Scientist: The target is a helix-turn-helix transcriptional regulator from Erysipelotrichaceae.

Target sequence: MTQQKGGYMKVDVDKLNEEIQKKEWSINELAKHSGVDKSTISRLLNGRSCSVATAQSLVSALGISSKKAGSIFFGN

Starting antibody Fv, numbered sequentially along its heavy (H:) and light (L:) chains: VH: QVQLVQSGAEVKKPGASVKVSCKASGYNFIFSAVHWVRQAPGQGLEWMGYINPLDGKAKYNEKFKGKATMTSDTSASTAYMELSSLRSDDTAVYYCARRNPYTGSLDYWGQGTTVTVSS VL: DIVMTQSPSTLSASVGDRVTITCKASQSIDNDLAWYQQKPGKAPKLLISDASSLQSGVPSRFSGSGSGTEFTLTISSLQPDDFATYFCQQDDWKPLTFGQGTKLEIK

Predicted starting complex, target first:
Amino acid sequence: MTQQKGGYMKVDVDKLNEEIQKKEWSINELAKHSGVDKSTISRLLNGRSCSVATAQSLVSALGISSKKAGSIFFGN
Amino acid sequence: QVQLVQSGAEVKKPGASVKVSCKASGYNFIFSAVHWVRQAPGQGLEWMGYINPLDGKAKYNEKFKGKATMTSDTSASTAYMELSSLRSDDTAVYYCARRNPYTGSLDYWGQGTTVTVSS
Amino acid sequence: DIVMTQSPSTLSASVGDRVTITCKASQSIDNDLAWYQQKPGKAPKLLISDASSLQSGVPSRFSGSGSGTEFTLTISSLQPDDFATYFCQQDDWKPLTFGQGTKLEIK
Repeated sequence: MTQQKGGYMKVDVDKLNEEIQKKEWSINELAKHSGVDKSTISRLLNGRSCSVATAQSLVSALGISSKKAGSIFFGN
Repeated sequence: QVQLVQSGAEVKKPGASVKVSCKASGYNFIFSAVHWVRQAPGQGLEWMGYINPLDGKAKYNEKFKGKATMTSDTSASTAYMELSSLRSDDTAVYYCARRNPYTGSLDYWGQGTTVTVSS
Repeated sequence: DIVMTQSPSTLSASVGDRVTITCKASQSIDNDLAWYQQKPGKAPKLLISDASSLQSGVPSRFSGSGSGTEFTLTISSLQPDDFATYFCQQDDWKPLTFGQGTKLEIK
């Protein structure tokens, strides 16, 4: 059994979708504003975990407060 | 099956107002904005703005600020657009459409509501 | 605002022809382009999203290509049902903007 390196973040997909919807952004627009590629965003919206760096980029682009970010992206 | 059904055609005099409805079904209304697009007779398509049912906020194309007011009623899964101070050049077909949250394309459209403003 | 310019404005063609409609964006929109078909008295119908992704139920004779600023819609063998007006539309940045349309007429 291998533990993957770095911090994995689990994602509350419903809460993340709400934040994206508040911006009225498509996944394409989120990718452009965050620098995270579309395929990575698509995979995490389908329930996959993401790197800490990815979570930070999405939080920054969406303008999510630290408190709210912890409810959307959380550690193992 | 996603479906958007709009209210019927309207004939109005200059200076009047009109409120067009767009009832959505077949998807979770709160998670997709409803966009409004107009088409004047013999003309192309023109984006007017959207209403976001999640937070009740609208965003308008600058051209239609002050002309259009977009709202929604989540309990009825219905979006509305009100046009005020109607003029003859507001004569057009007005469409509502759902924006696909992944692609950003307008993937489902209402049948259109013809608004005729006779001078 | 991103200006979308279609060419040609009108295209005359016969059943069986291969036709190509082009759309140019005033700045890069990556692949964030949709194509719509509109028949008289009807709402527009989404044909293609993300420049090349064919929507369910749309005939395979329709295809899209391009990225950045130049895009094409191709109909490989024109059918009678395809005589309509076609619009491109960018969905990258608000305001969302449409091309002026291309009317495809029977020759």

All structures and binding effects here are predicted by computation, not measured in a laboratory.

What does H:phenylalanine 31 to arginine do?

Colleague: It is predicted to be beneficial, and this mutant becomes the running best. In CDR-H1, H:Phe31 rested against target Glu18. Arginine forms a salt bridge there, and its backbone and that of H:Ile30 hydrogen-bond to target Gln21. An aromatic ring may suit this polar helix poorly, though the gain need not come from the charge.

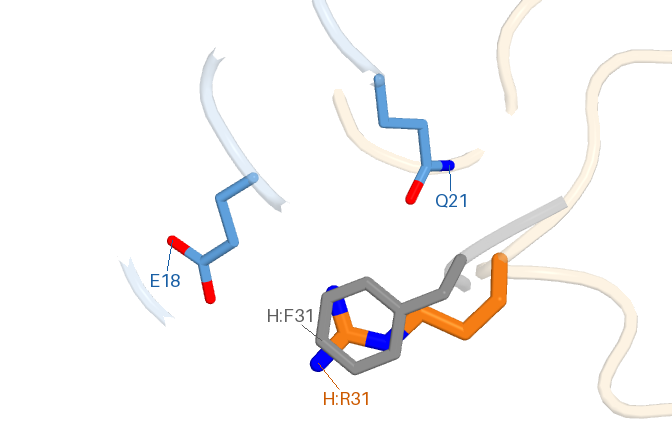
H:phenylalanine 31 to arginine beside target Glu18 and Gln21, with the old side chain gray, the new one orange and target residues blue. These views use one predicted model apiece and draw its polar contacts as dashes; the text counts only contacts that most of the models share.

Scientist: What about L:aspartate 91 to asparagine with L:tryptophan 93 to glutamate?

Colleague: The pair is expected to enhance affinity greatly, and both are carried forward. In CDR-L3, L:Trp93 lay against target Lys32 and His33, whereas glutamate forms a salt bridge with Lys32, which L:Asp30 gives up. L:91 only grazes target Glu29 either way. Moving negative charge away from a glutamate and toward a lysine plausibly helps, but the credit cannot be divided.

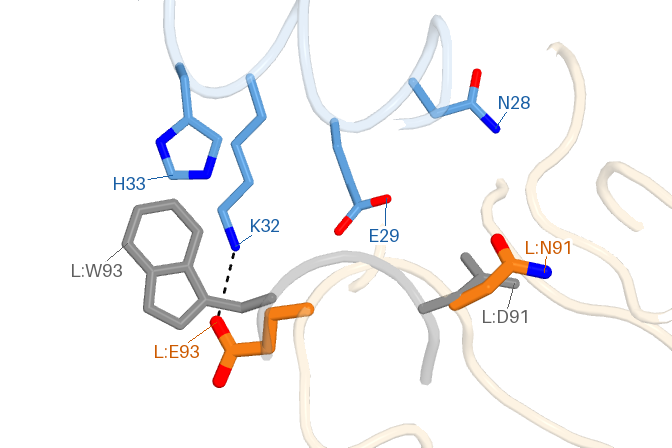
L:tryptophan 93 to glutamate and L:aspartate 91 to asparagine, with target Asn28, Glu29, Lys32 and His33.

Scientist: And H:proline 101 to alanine, H:tyrosine 102 to asparagine, L:aspartate 32 to serine and L:aspartate 92 to threonine?

Colleague: Together they are computed to be favorable and join the running best. Both CDR-H3 positions keep their backbone hydrogen bonds to target Ile27, and H:Asn102 also bonds to the backbone of target Asn28. L:Ser32 loses the aspartate's links to target Asn28 and Lys38, while L:Thr92 holds target Lys32 through hydrogen bonds instead of a salt bridge. The extended backbone pairing may outweigh the losses.

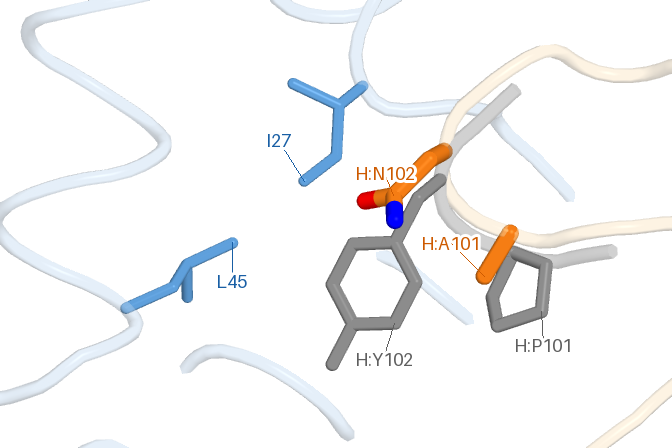
H:tyrosine 102 to asparagine and H:proline 101 to alanine, with target Ile27 and Leu45.

Scientist: How do H:arginine 99 to tryptophan, H:asparagine 102 to tyrosine, L:aspartate 30 to isoleucine and L:lysine 94 to arginine fare?

Colleague: They are predicted to be strongly deleterious, so the running best stands. H:Arg99 in CDR-H3 formed salt bridges with target Glu24 and Glu29, whereas tryptophan merely leans on Glu24 and Ser26. L:Arg94 keeps the lysine's bridge to Glu29 but not to Glu24. H:Tyr102 trades backbone bonds for packing, and L:30 has no steady contact either way. Poorer charge pairing with the glutamates is a likely cause.

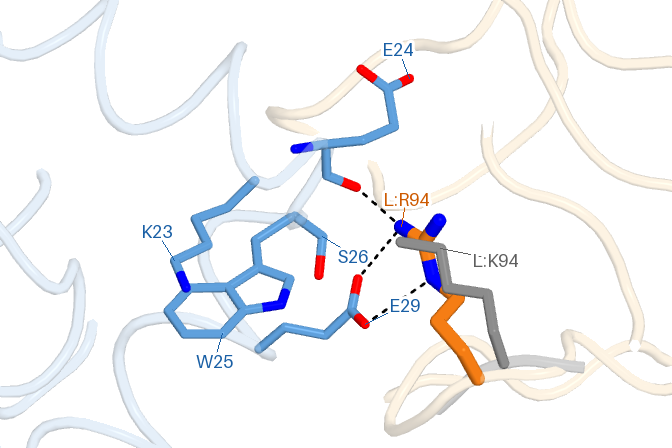
L:lysine 94 to arginine, with target Lys23, Glu24, Trp25, Ser26 and Glu29.

Scientist: What does H:asparagine 102 to tyrosine do alone?

Colleague: It is predicted to be neutral and is not kept. Tyrosine loses the backbone bond to target Asn28, but keeps that to Ile27 and nestles against it, perhaps an even exchange. This replacement alone therefore seems to explain neither of the preceding outcomes.

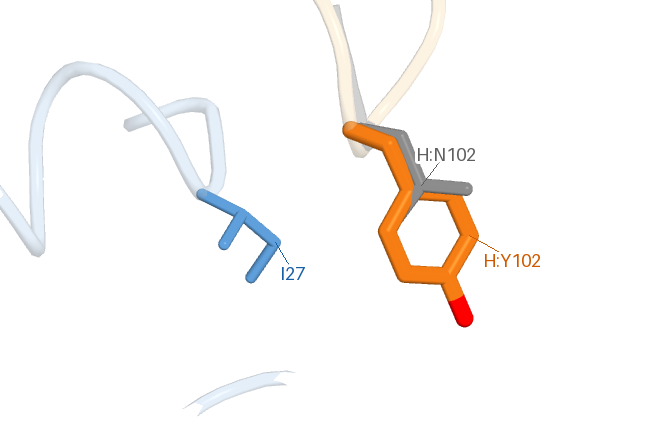
H:asparagine 102 to tyrosine, with target Ile27.

Scientist: And H:tyrosine 50 to phenylalanine?

Colleague: Affinity is expected to stay about the same, and tyrosine remains. Either ring in CDR-H2 sits against target Glu24, suggesting that the hydroxyl adds little.

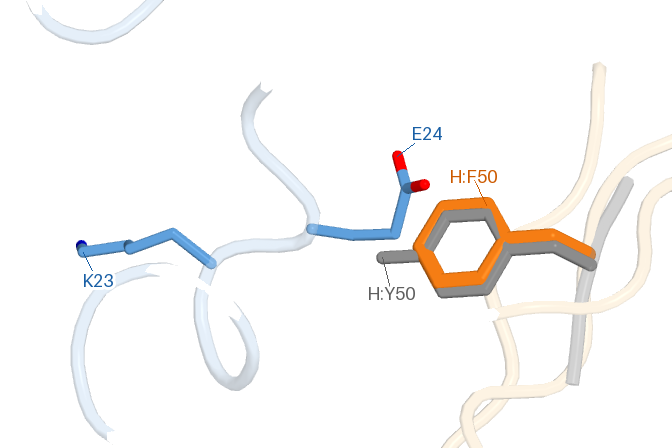
H:tyrosine 50 to phenylalanine, with target Lys23 and Glu24.

Scientist: What of H:serine 32 to tryptophan, H:asparagine 102 to leucine, H:threonine 103 to phenylalanine and L:aspartate 50 to threonine?

Colleague: That mutant is computed to be unfavorable and is set aside. H:102 and H:103 lose their backbone hydrogen bonds to the target's Ile27 and Asn28 segment, though leucine lies against Ile27. In CDR-L2, threonine forfeits the aspartate's hydrogen bond to target Asn28 and salt bridge to Lys38. H:32 hardly reaches the target in either form. The lost polar contacts probably outweigh new ones from CDR-L1 to Asn28.

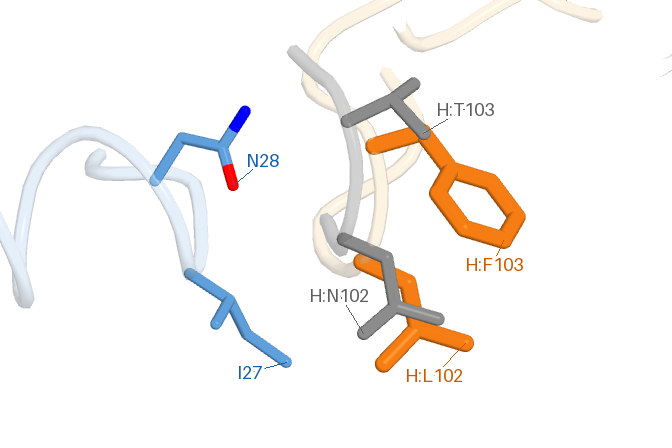
H:asparagine 102 to leucine and H:threonine 103 to phenylalanine, with target Ile27 and Asn28.

Scientist: How about L:lysine 94 to glutamine?

Colleague: It is expected to reduce affinity, so lysine stays. Glutamine preserves the hydrogen bond to the backbone of target Glu24 but cannot form salt bridges with Glu24 and Glu29. H:Arg99 also loses its bridge to Glu24. Hydrogen bonding alone appears insufficient at this CDR-L3 position.

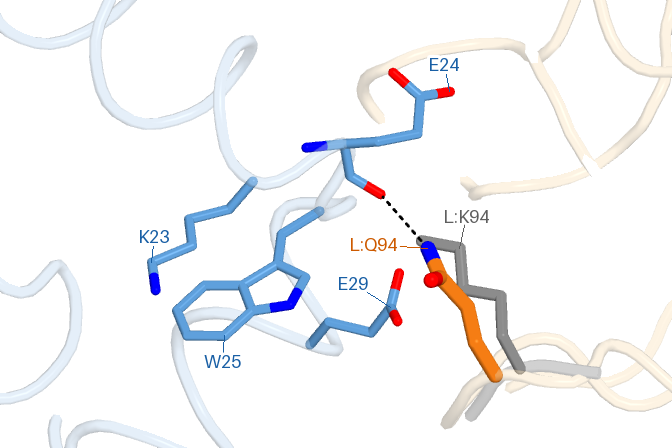
L:lysine 94 to glutamine, with target Lys23, Glu24, Trp25 and Glu29.

Scientist: And L:lysine 94 to aspartate?

Colleague: This is predicted to be deleterious too, and is dropped. The lysine's hydrogen bond and salt bridges vanish, and a negative charge now sits near target Glu29, where repulsion is likely.

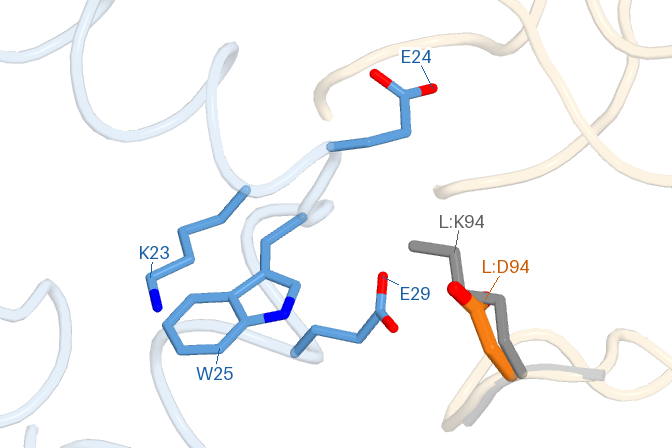
L:lysine 94 to aspartate, with target Lys23, Glu24, Trp25 and Glu29.

Scientist: What happens with H:asparagine 52 to serine, H:asparagine 102 to tyrosine, L:threonine 92 to tyrosine and L:lysine 94 to arginine?

Colleague: The combination is computed to be unfavorable, leaving the running best unchanged. The shorter H:Ser52 in CDR-H2 loses the hydrogen bonds to target Gln21, and L:Arg94 again lacks the bridge to target Glu24. L:Tyr92 swaps a side-chain hydrogen bond for packing against target Lys32, which also loses its bridge to L:Glu93. Since H:Tyr102 alone is neutral, the cost probably lies among the others.

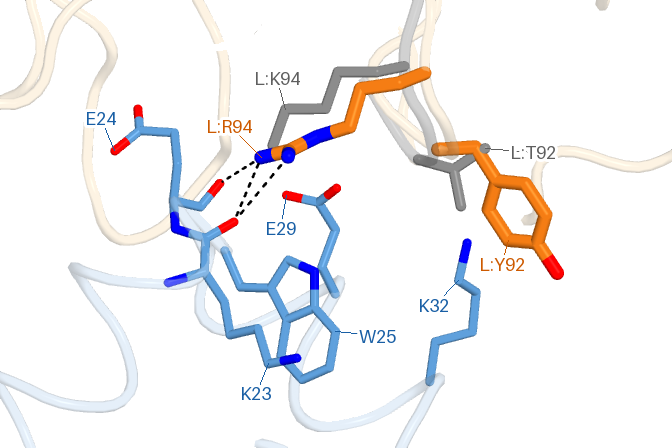
L:lysine 94 to arginine and L:threonine 92 to tyrosine, with target Lys23, Glu24, Glu29 and Lys32.

Scientist: And H:leucine 54 to tryptophan with H:alanine 101 to leucine?

Colleague: They are predicted to be neutral, and neither is retained. H:Trp54 extends the packing on target Glu18 and Gln21 to Lys22, and H:Leu101 settles against the target loop from Glu24 to Ser26. However, H:Asn102 and H:Thr103 lose backbone bonds to target Ile27 and Asn28, respectively, which may cancel the gain.

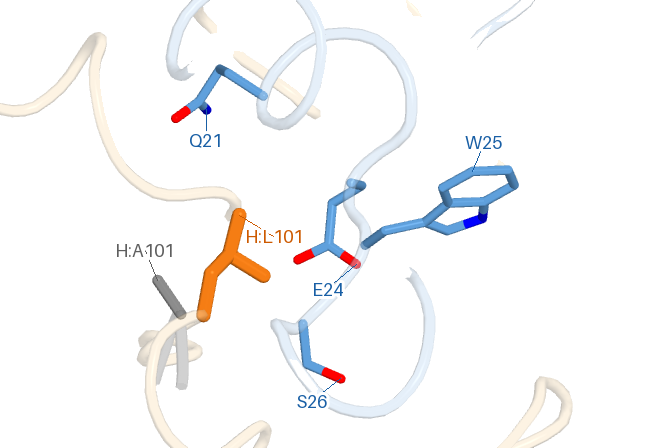
H:alanine 101 to leucine, with target Gln21, Glu24, Trp25 and Ser26.

Scientist: What does H:arginine 31 to lysine do?

Colleague: Little change in affinity is expected, and arginine stays. Lysine loses the salt bridge to target Glu18 and only brushes Gln21, so that bridge seems dispensable.

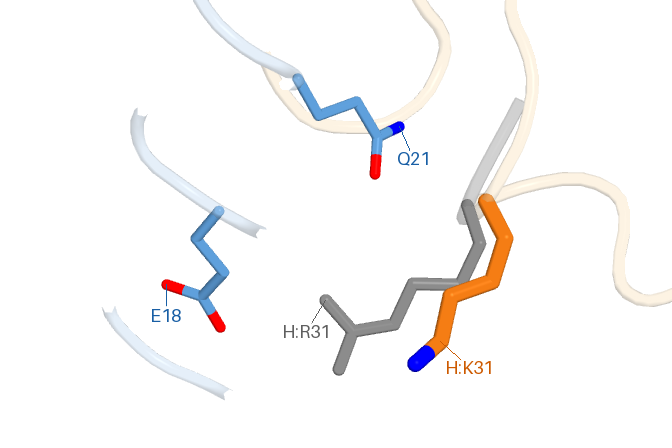
H:arginine 31 to lysine, with target Glu18 and Gln21.

Scientist: How about H:arginine 99 to asparagine with H:threonine 103 to leucine?

Colleague: This mutant is computed to be highly unfavorable and is discarded. H:Asn99 hydrogen-bonds to target Glu24, but the salt bridges to Glu24 and Glu29 are gone. H:Leu103 loses the backbone bond to target Asn28, and L:Thr92 releases target Lys32. The missing arginine is again a plausible cause, though it is not isolated.

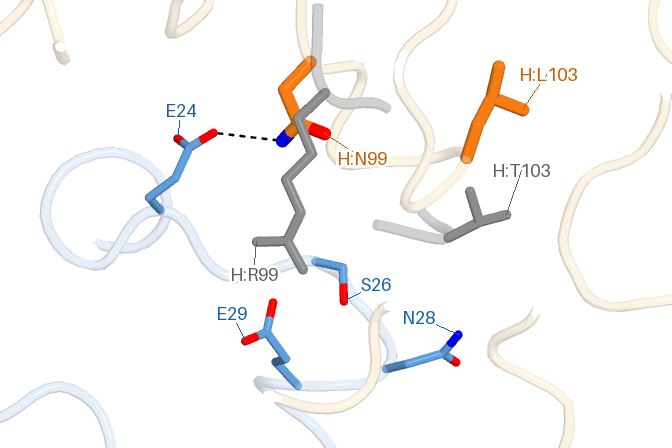
H:arginine 99 to asparagine and H:threonine 103 to leucine, with target Glu24, Ser26, Asn28 and Glu29.

Scientist: And H:asparagine 100 to histidine with H:alanine 101 to glycine?

Colleague: The pair is predicted to be neutral, so the running best holds. H:100 loses a faint contact with target Ser26, H:Gly101 loses the backbone bond to target Ile27, and L:Asp30 takes over target Lys38 from L:Asp50. Hydrogen bonds to target Asn28 also disappear, and the contacts do not clearly explain why this costs so little.

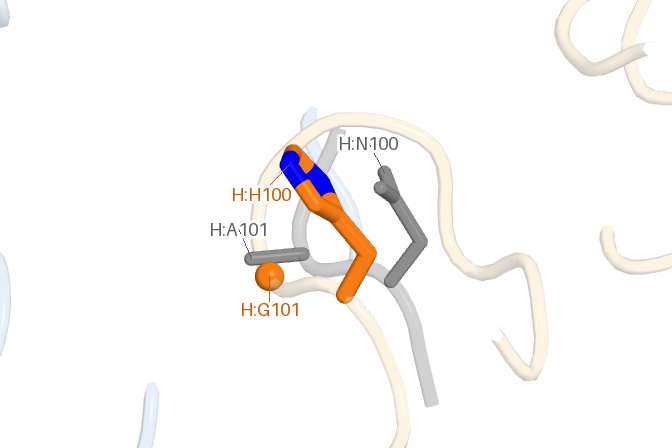
H:alanine 101 to glycine and H:asparagine 100 to histidine, with no target residue near enough to draw.

Scientist: What about H:histidine 35 to arginine?

Colleague: It is expected to reduce affinity sharply, and histidine stays. This CDR-H1 position exchanges a hydrogen bond to target Glu24 for a salt bridge, but H:Arg99 loses its bond to the Glu24 backbone and its bridge to target Glu29. Another long, positive side chain probably crowds a site whose charges are already paired.

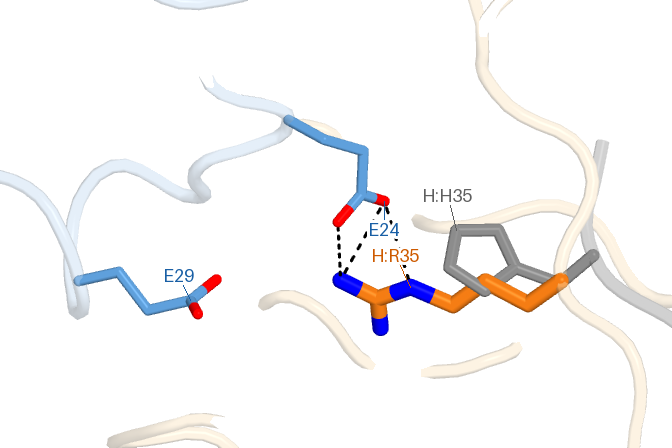
H:histidine 35 to arginine, with target Glu24 and Glu29.

Scientist: And H:arginine 31 to isoleucine with H:leucine 54 to isoleucine?

Colleague: They are computed to make little difference and are not adopted. H:Ile31 has a backbone bond to target Gln21 in place of the Glu18 bridge, while H:Ile54 keeps the leucine's packing and reaches target Lys22. This edge of the interface appears tolerant.

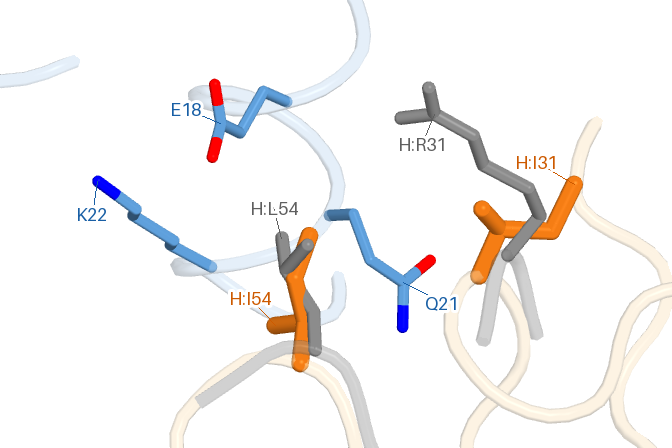
H:leucine 54 to isoleucine and H:arginine 31 to isoleucine, with target Glu18, Gln21 and Lys22.

Scientist: What of H:phenylalanine 29 to asparagine, H:arginine 99 to glutamate, L:asparagine 31 to leucine and L:threonine 92 to leucine?

Colleague: They are predicted to be severely deleterious, and none is kept. The antibody cannot be placed reliably on the target, so its new contacts are unknown. Beforehand, H:Phe29 and L:Asn31 had no stable target contact, L:Thr92 bonded to target Lys32, and H:Arg99 paired with target Glu24 and Glu29. Glutamate could repel those acids, though the other replacements may contribute.

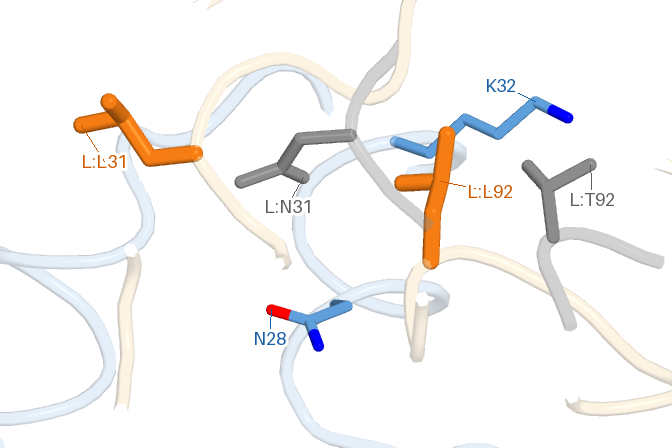
L:threonine 92 to leucine and L:asparagine 31 to leucine, with target Asn28 and Lys32.

Scientist: Which design is best overall?

Colleague: The third mutant, which is expected to enhance affinity greatly over the start and has a confidently predicted interface. It carries H:Arg31, H:Ala101, H:Asn102, L:Ser32, L:Asn91, L:Thr92 and L:Glu93.

Its sequence: VH: QVQLVQSGAEVKKPGASVKVSCKASGYNFIRSAVHWVRQAPGQGLEWMGYINPLDGKAKYNEKFKGKATMTSDTSASTAYMELSSLRSDDTAVYYCARRNANTGSLDYWGQGTTVTVSS VL: DIVMTQSPSTLSASVGDRVTITCKASQSIDNSLAWYQQKPGKAPKLLISDASSLQSGVPSRFSGSGSGTEFTLTISSLQPDDFATYFCQQNTEKPLTFGQGTKLEIK

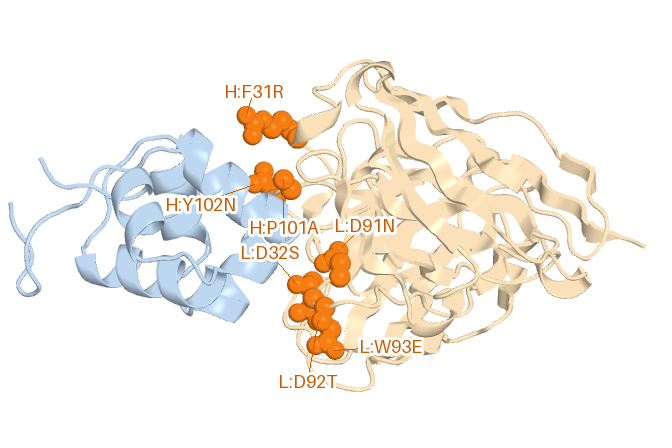
The whole final complex, with the target pale blue, the binder pale orange and side chains that differ from the start as orange spheres.

Scientist: So what does this target want from a binder?

Colleague: The predictions favor precisely placed positive charge at target Glu24 and Glu29, supplied by H:Arg99 and L:Lys94, with H:His35 and an aromatic ring at H:50 alongside. Around that core they favor polar partners, though the evidence comes from combined replacements: L:Glu93 and L:Thr92 for target Lys32, L:Asp50 for target Asn28 and Lys38, H:Asn52 for target Gln21, and the CDR-H3 backbone for target Ile27 and Asn28. Several side chains appear acceptable at H:31, H:54, H:101 and H:102. The predictions argue against removing or reversing the core's positive charges, adding arginine at H:35, or giving up the polar contacts around target Asn28 for hydrophobic bulk.